Designing a minibinder against Hcp1

The target is an Hcp1 family type VI secretion system effector.

Target sequence: MTPDIFLKLETIKGESKDDAHKGEIDVESFTFGLQNGGAWSAGGGGGAGKVAFQDITVHKFADSSTPALMQACASGQHIKSGVLTVRKAGGKQEEFYKISLTNILVSSVVNTGANGGNPTEVLSLNFEEIKFDYKEQGEGGTLGGVVKFGWNIKRNVKV

Starting binder: GEPEYDLEDLTLEQLEKFGVQMLKDLGVYSEEEIKEKEKQIREAVKNNDKDMVVLLILKYMKQ

In silico complex, binder last:
Amino acid sequence: MTPDIFLKLETIKGESKDDAHKGEIDVESFTFGLQNGGAWSAGGGGGAGKVAFQDITVHKFADSSTPALMQACASGQHIKSGVLTVRKAGGKQEEFYKISLTNILVSSVVNTGANGGNPTEVLSLNFEEIKFDYKEQGEGGTLGGVVKFGWNIKRNVKV
Amino acid sequence: GEPEYDLEDLTLEQLEKFGVQMLKDLGVYSEEEIKEKEKQIREAVKNNDKDMVVLLILKYMKQ
């Protein structure tokens, strides 16, 4: 069962008709890269490795947000905040995973047209701060609560 | 409300159990992918490398 994924970007509207996420961007999937500079800290003497977050990549269909996203990318528009929300599909509809981004730049927009289908779009978002909230699912949960992590890239600190 | 945990404050045992269960619960990985990712988490735990366990968990938190 595929979860629902919504992206809210301050000032940019999408086509979601969901009662809780109306006007947000419908997302098919997302990924991000995370790397600790572990090789730099392998000796144990010099200092902590720097955490490197790569841009978050969002896969979606082209929609009403696409012209605004393209303009934001071309102009270097600063977007103050954004939230990715992941919700279980089905009757319970629990929002179990949230990623909050601060000080966002649309670093790329790549559109692909296809005969017989909706055009697809791959969006890359650069950011200065990221926060994760993950709520354990199911009977196998070990902590019974919300696991959090936050990092500010510019200041290189936990938040 | 519900209890809240900072990921970095968890013990290695807690991180391993959380990460392994998370891979199953996300619903985006095949059984083969889950086995592969679990192995990587368990190897980092075996190496007593908490930073790597945290990094792997965050890396695998995708949709």

Every structure here, and every gain, loss or tie in binding, is a computed estimate rather than a measurement.

What does L7->M do in the loop after the binder's strand?

Prediction: The candidate binds more tightly and becomes the best design so far. Like leucine, methionine rests against target V147 and F149 and makes a backbone hydrogen bond with K148. Nearby, binder V54 gains target F149 and binder L55 gains V51, while some other contacts fade. The more flexible side chain may let the third helix settle better.

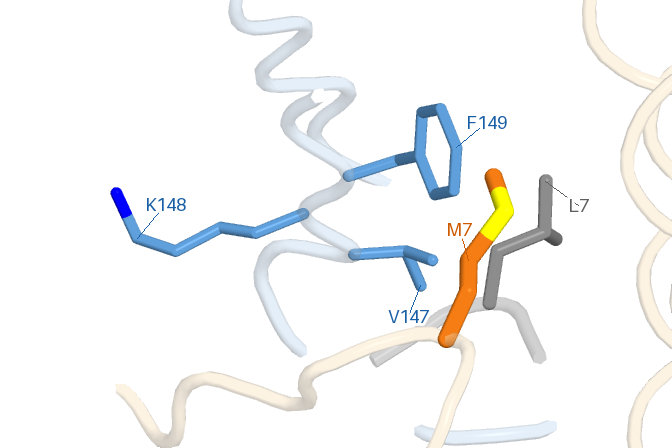
L7->M beside target V147, K148 and F149, with the old side chain gray, the new one orange and target residues blue. Each close-up shows one of several predicted models, with close polar atoms joined by dashes; the text follows the consensus of the predictions, so the two can differ.

How does M61->V fare near the binder's C-terminus?

Prediction: The modelled interaction gets weaker. Valine keeps methionine's contacts with target Y97 and Y134 and adds F32 and F132, but the backbone hydrogen bond to Y97 disappears. Branching close to the backbone may disturb that bond.

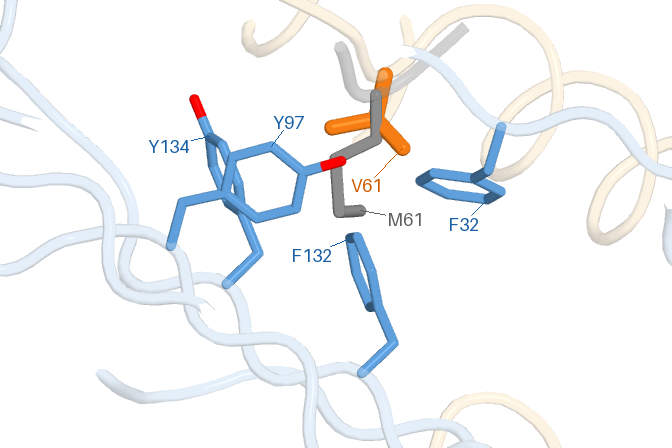
M61->V with target F32, Y97, F132 and Y134.

What about D49->L, in the loop before the binder's third helix?

Prediction: Binding is essentially unchanged, and D49 stays. Aspartate grazes target G47 and leucine grazes G43. This glycine-rich stretch probably offers a hydrophobic side chain little to grip.

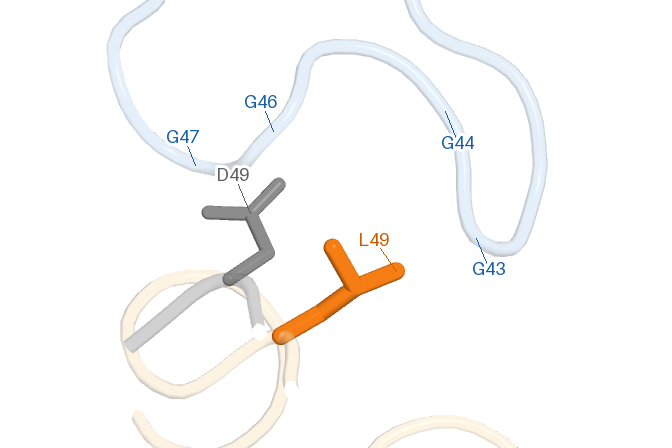
D49->L near target G43, G44, G46 and G47.

What follows from L58->A in the binder's third helix?

Prediction: This candidate is expected to bind more weakly. Leucine lies against target F132 and F149, whereas alanine reaches only F149, probably leaving a gap in the hydrophobic interface.

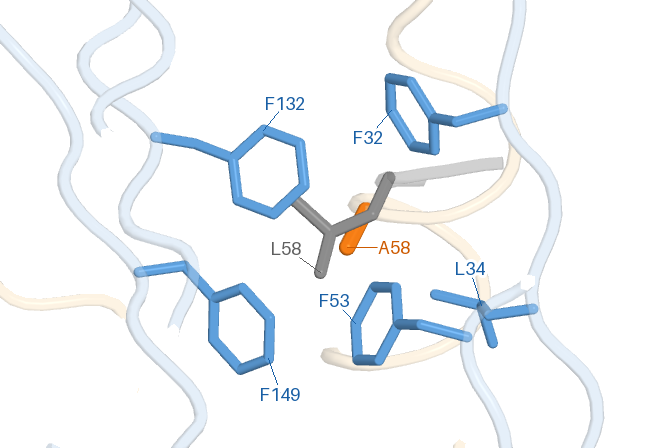
L58->A among target F32, L34, F53, F132 and F149.

And L58->V at the same position?

Prediction: Modelled binding holds steady, so L58 remains. Valine keeps both target phenylalanines and also meets L34 and F53. Together, these substitutions suggest that the site needs more nonpolar bulk than alanine supplies, and that valine is enough.

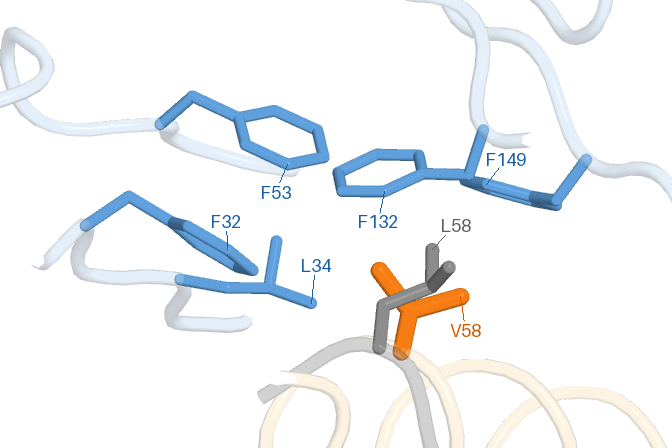
L58->V among target F32, L34, F53, F132 and F149.

How does E4->S affect the binder's strand?

Prediction: It makes no appreciable difference and is not kept. Both residues lie against target K148. The glutamate forms no salt bridge there, which may explain why its charge is dispensable.

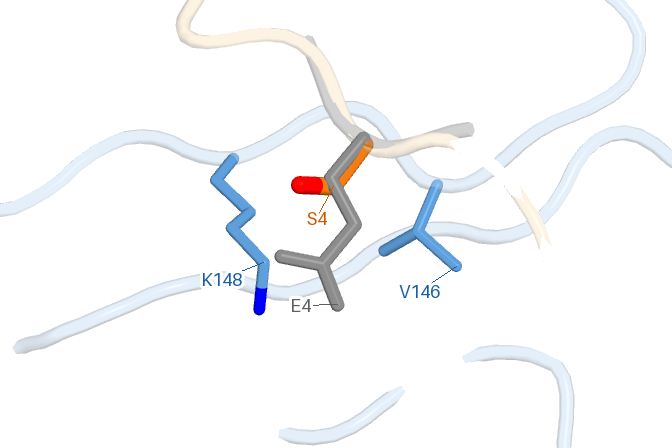
E4->S beside target V146 and K148.

What happens with M7->F, back in the loop after the strand?

Prediction: The modelled interaction gets far weaker, and the binder has no reliable placement on the target. Methionine fits against target V147 and F149, beside its backbone bond to K148. A rigid ring may be too bulky for a space that accepts leucine and methionine.

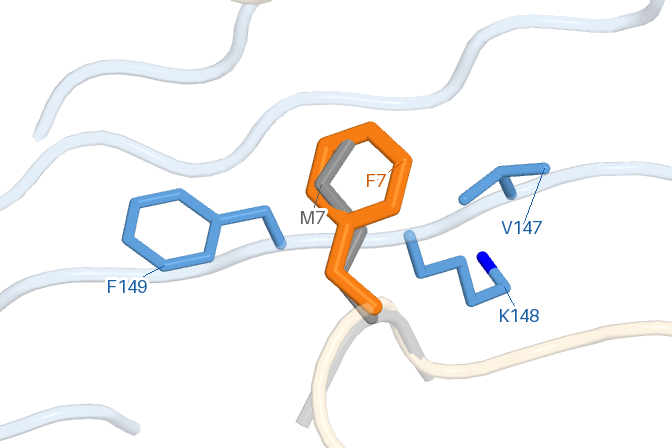
M7->F with target V147, K148 and F149.

What is the effect of Y5->F in the binder's strand?

Prediction: Expected binding falls sharply, and the binder's position becomes uncertain. Tyrosine rests on target L143, hydrogen-bonds to its backbone, and pairs through its own backbone with V146 and K148. Phenylalanine lacks only the hydroxyl, which suggests that the bond to L143 is an important anchor.

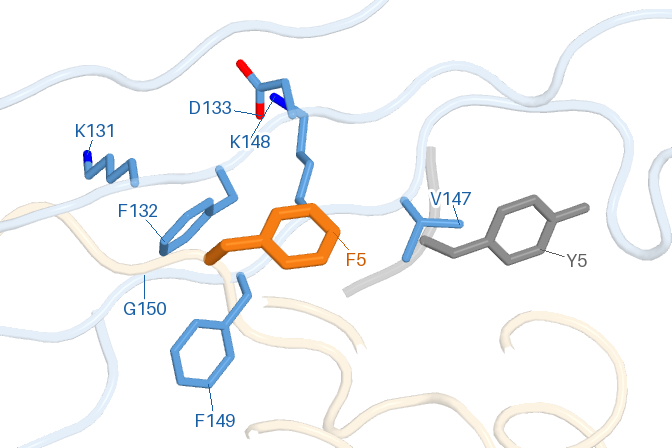
Y5->F laid onto the earlier design's pose, near target F132, V147, K148 and F149.

Where does K59->T, in the binder's third helix, leave the design?

Prediction: The modelled interaction is about as strong as before, and K59 stays. Lysine and threonine both merely brush target L34, so this position appears peripheral.

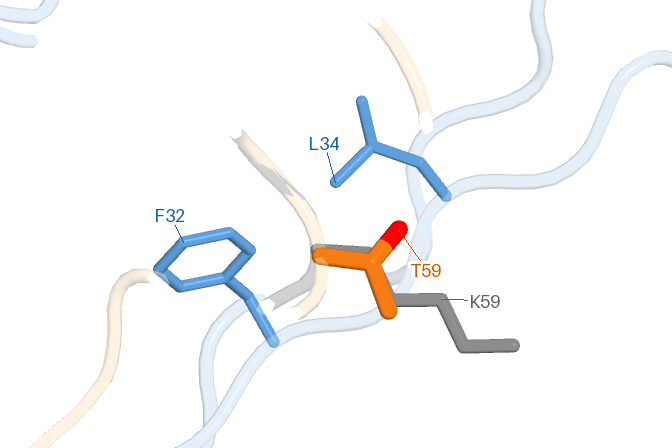
K59->T near target F32 and L34.

What does P3->L do just ahead of the binder's strand?

Prediction: There is no clear change, and proline is retained. Leucine gives up proline's contact with target G145 but preserves the backbone hydrogen bond with V146, which seems to matter more than the side chain.

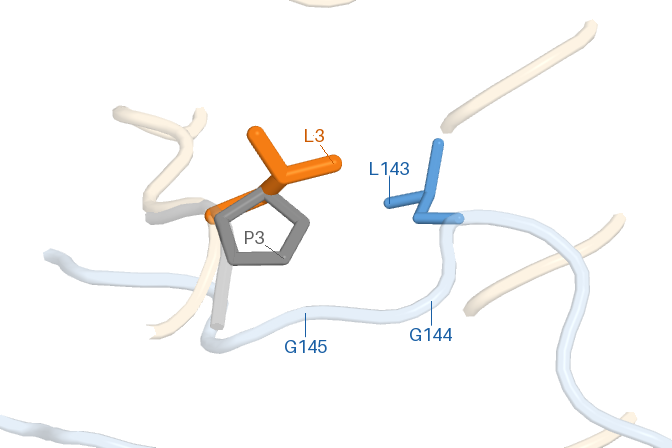
P3->L beside target L143, G144 and G145.

How does M61->L fare in the binder's tail?

Prediction: The candidate ties with the best design so far, which keeps M61. Leucine reproduces methionine's packing on target Y97 and Y134 and its backbone bond to Y97. This supports the idea that valine's setback came from losing that bond.

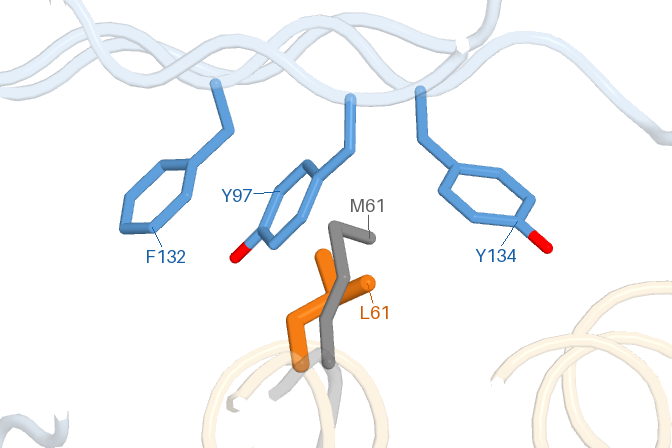
M61->L with target Y97, F132 and Y134.

What comes of M22->K in the binder's first helix?

Prediction: The binder is expected to bind much more weakly, and no trustworthy arrangement of the complex emerges. Methionine lies against target Y134. Lysine is similarly long, but burying its charge at this contact is probably costly.

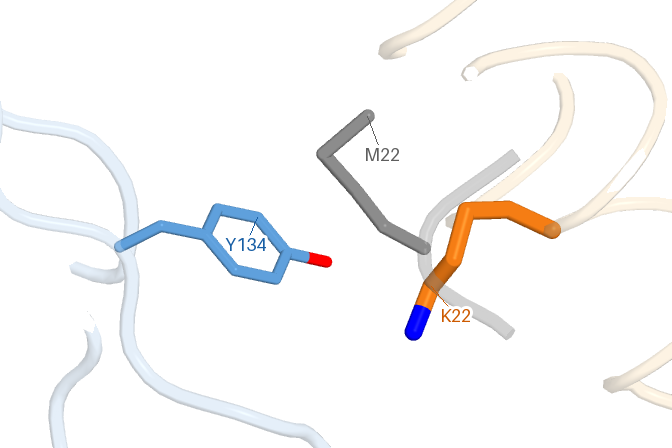
M22->K beside target Y134.

And the opposite charge, M22->D?

Prediction: Again the modelled interaction weakens greatly, with no dependable binding position. Aspartate replaces the nonpolar chain on target Y134 with a short, charged group. Since both charges fare badly, the site probably needs a hydrophobic partner.

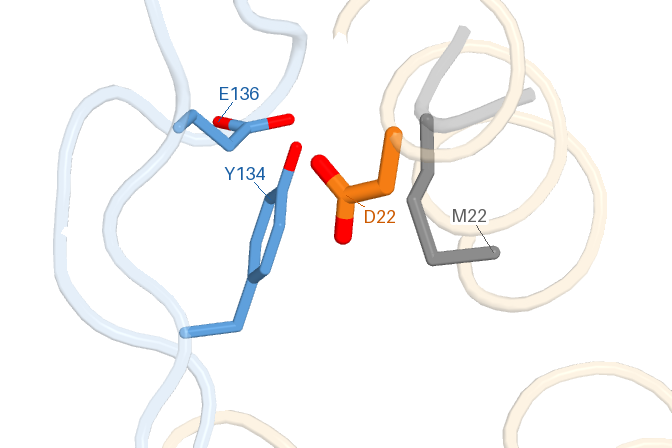
M22->D laid onto the earlier design's pose, near target Y134 and E136.

What does D6->Y do in the binder's strand?

Prediction: This candidate is predicted to bind more tightly and takes over as the best design so far. Aspartate only skims target K148, while tyrosine lies against it, plausibly because a flat ring suits the lysine's long hydrocarbon stem. Binder Y5 also picks up target G145, and binder Q14 regains L143.

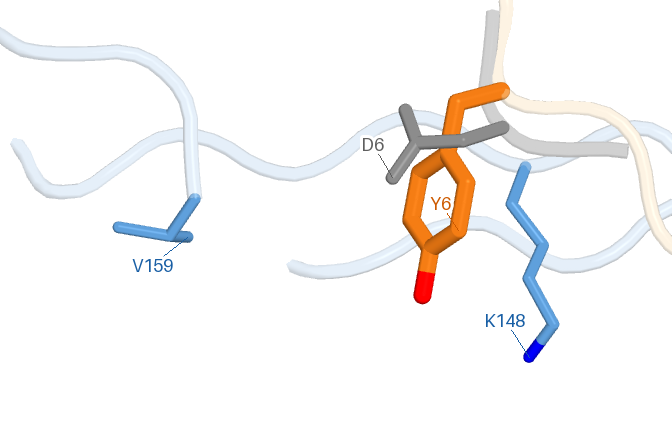
D6->Y with target K148 and V159.

What about K62->P, next to the binder's last residue?

Prediction: The modelled interaction gets stronger, and the substitution joins M7 and Y6 in the best design so far. Lysine has no lasting contact with the target. Proline nestles against target Y97 and Y134 and takes over the backbone hydrogen bond to Y97 from binder M61. Binder Q63 also gains a hydrogen bond to the backbone of target F32. Proline's ring probably stiffens the tail while offering the tyrosines a nonpolar surface.

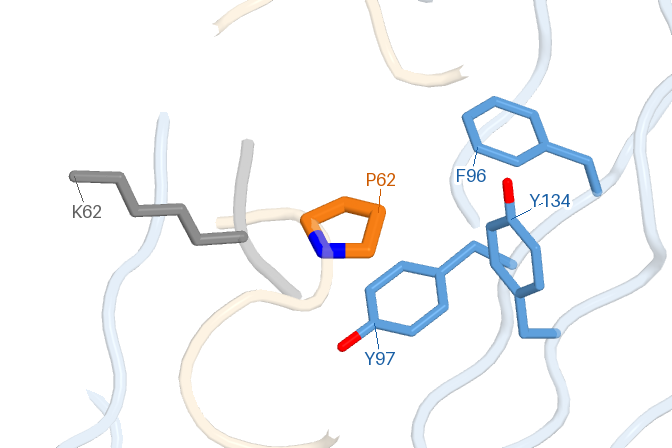
K62->P with target F96, Y97 and Y134.

How does Q63->F play out at the binder's very end?

Prediction: Computed binding is weaker, so glutamine stays. Glutamine lies along target F30, T31 and F32 and hydrogen-bonds to the F32 backbone. Phenylalanine moves to target P3, V86 and F96, and binder P62 loses its bond to Y97. The new packing apparently cannot repay the lost hydrogen bonds.

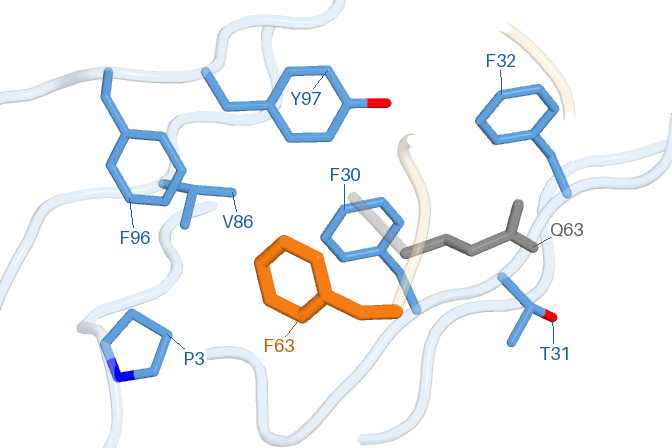
Q63->F among target P3, F30, T31, F32, V86, F96 and Y97.

What results from P3->V near the binder's N-terminus?

Prediction: Binding stays level, and the substitution is not adopted. Like leucine, valine loses the contact with target G145 and keeps the backbone bond with V146, again suggesting a tolerant position.

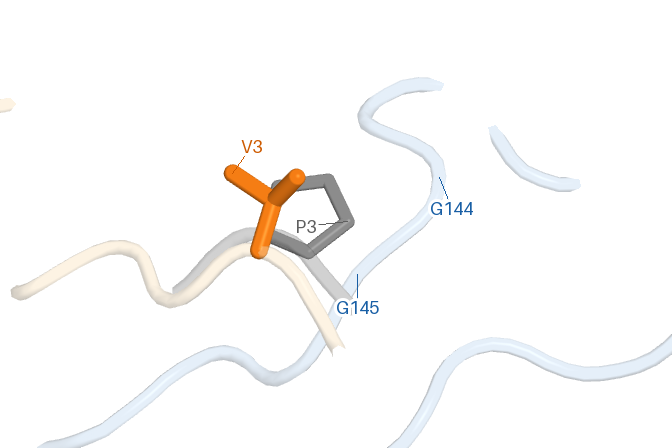
P3->V beside target G144 and G145.

The best design overall carries D6->Y, L7->M and K62->P. It is predicted to bind far more tightly than the starting binder, and its interface is modelled with confidence.

Final binder: GEPEYYMEDLTLEQLEKFGVQMLKDLGVYSEEEIKEKEKQIREAVKNNDKDMVVLLILKYMPQ

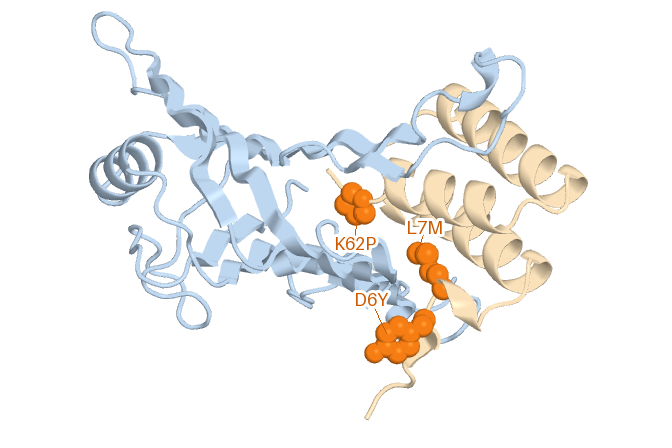
The whole final complex, with the target pale blue, the binder pale orange and the side chains that differ from the start as orange spheres.

What does this target want from a binder? The predictions favor backbone pairing of binder residues 3, 5 and 7 with target V146 and K148. Along that stretch they favor tyrosine at 5, whose hydroxyl can reach the L143 backbone, tyrosine at 6 against K148, and flexible methionine at 7 against V147 and F149. From the helices, they favor methionine at 22 on target Y134 and leucine or valine at 58 on F132 and F149. In the tail, they favor methionine or leucine at 61, proline at 62 and glutamine at 63, with hydrogen bonds to target Y97 and F32.

The predictions disfavor phenylalanine at binder positions 5, 7 and 63, either charge at 22, alanine at 58 and valine at 61. Positions 3, 4, 49 and 59 tolerate the substitutions tried, with no predicted gain.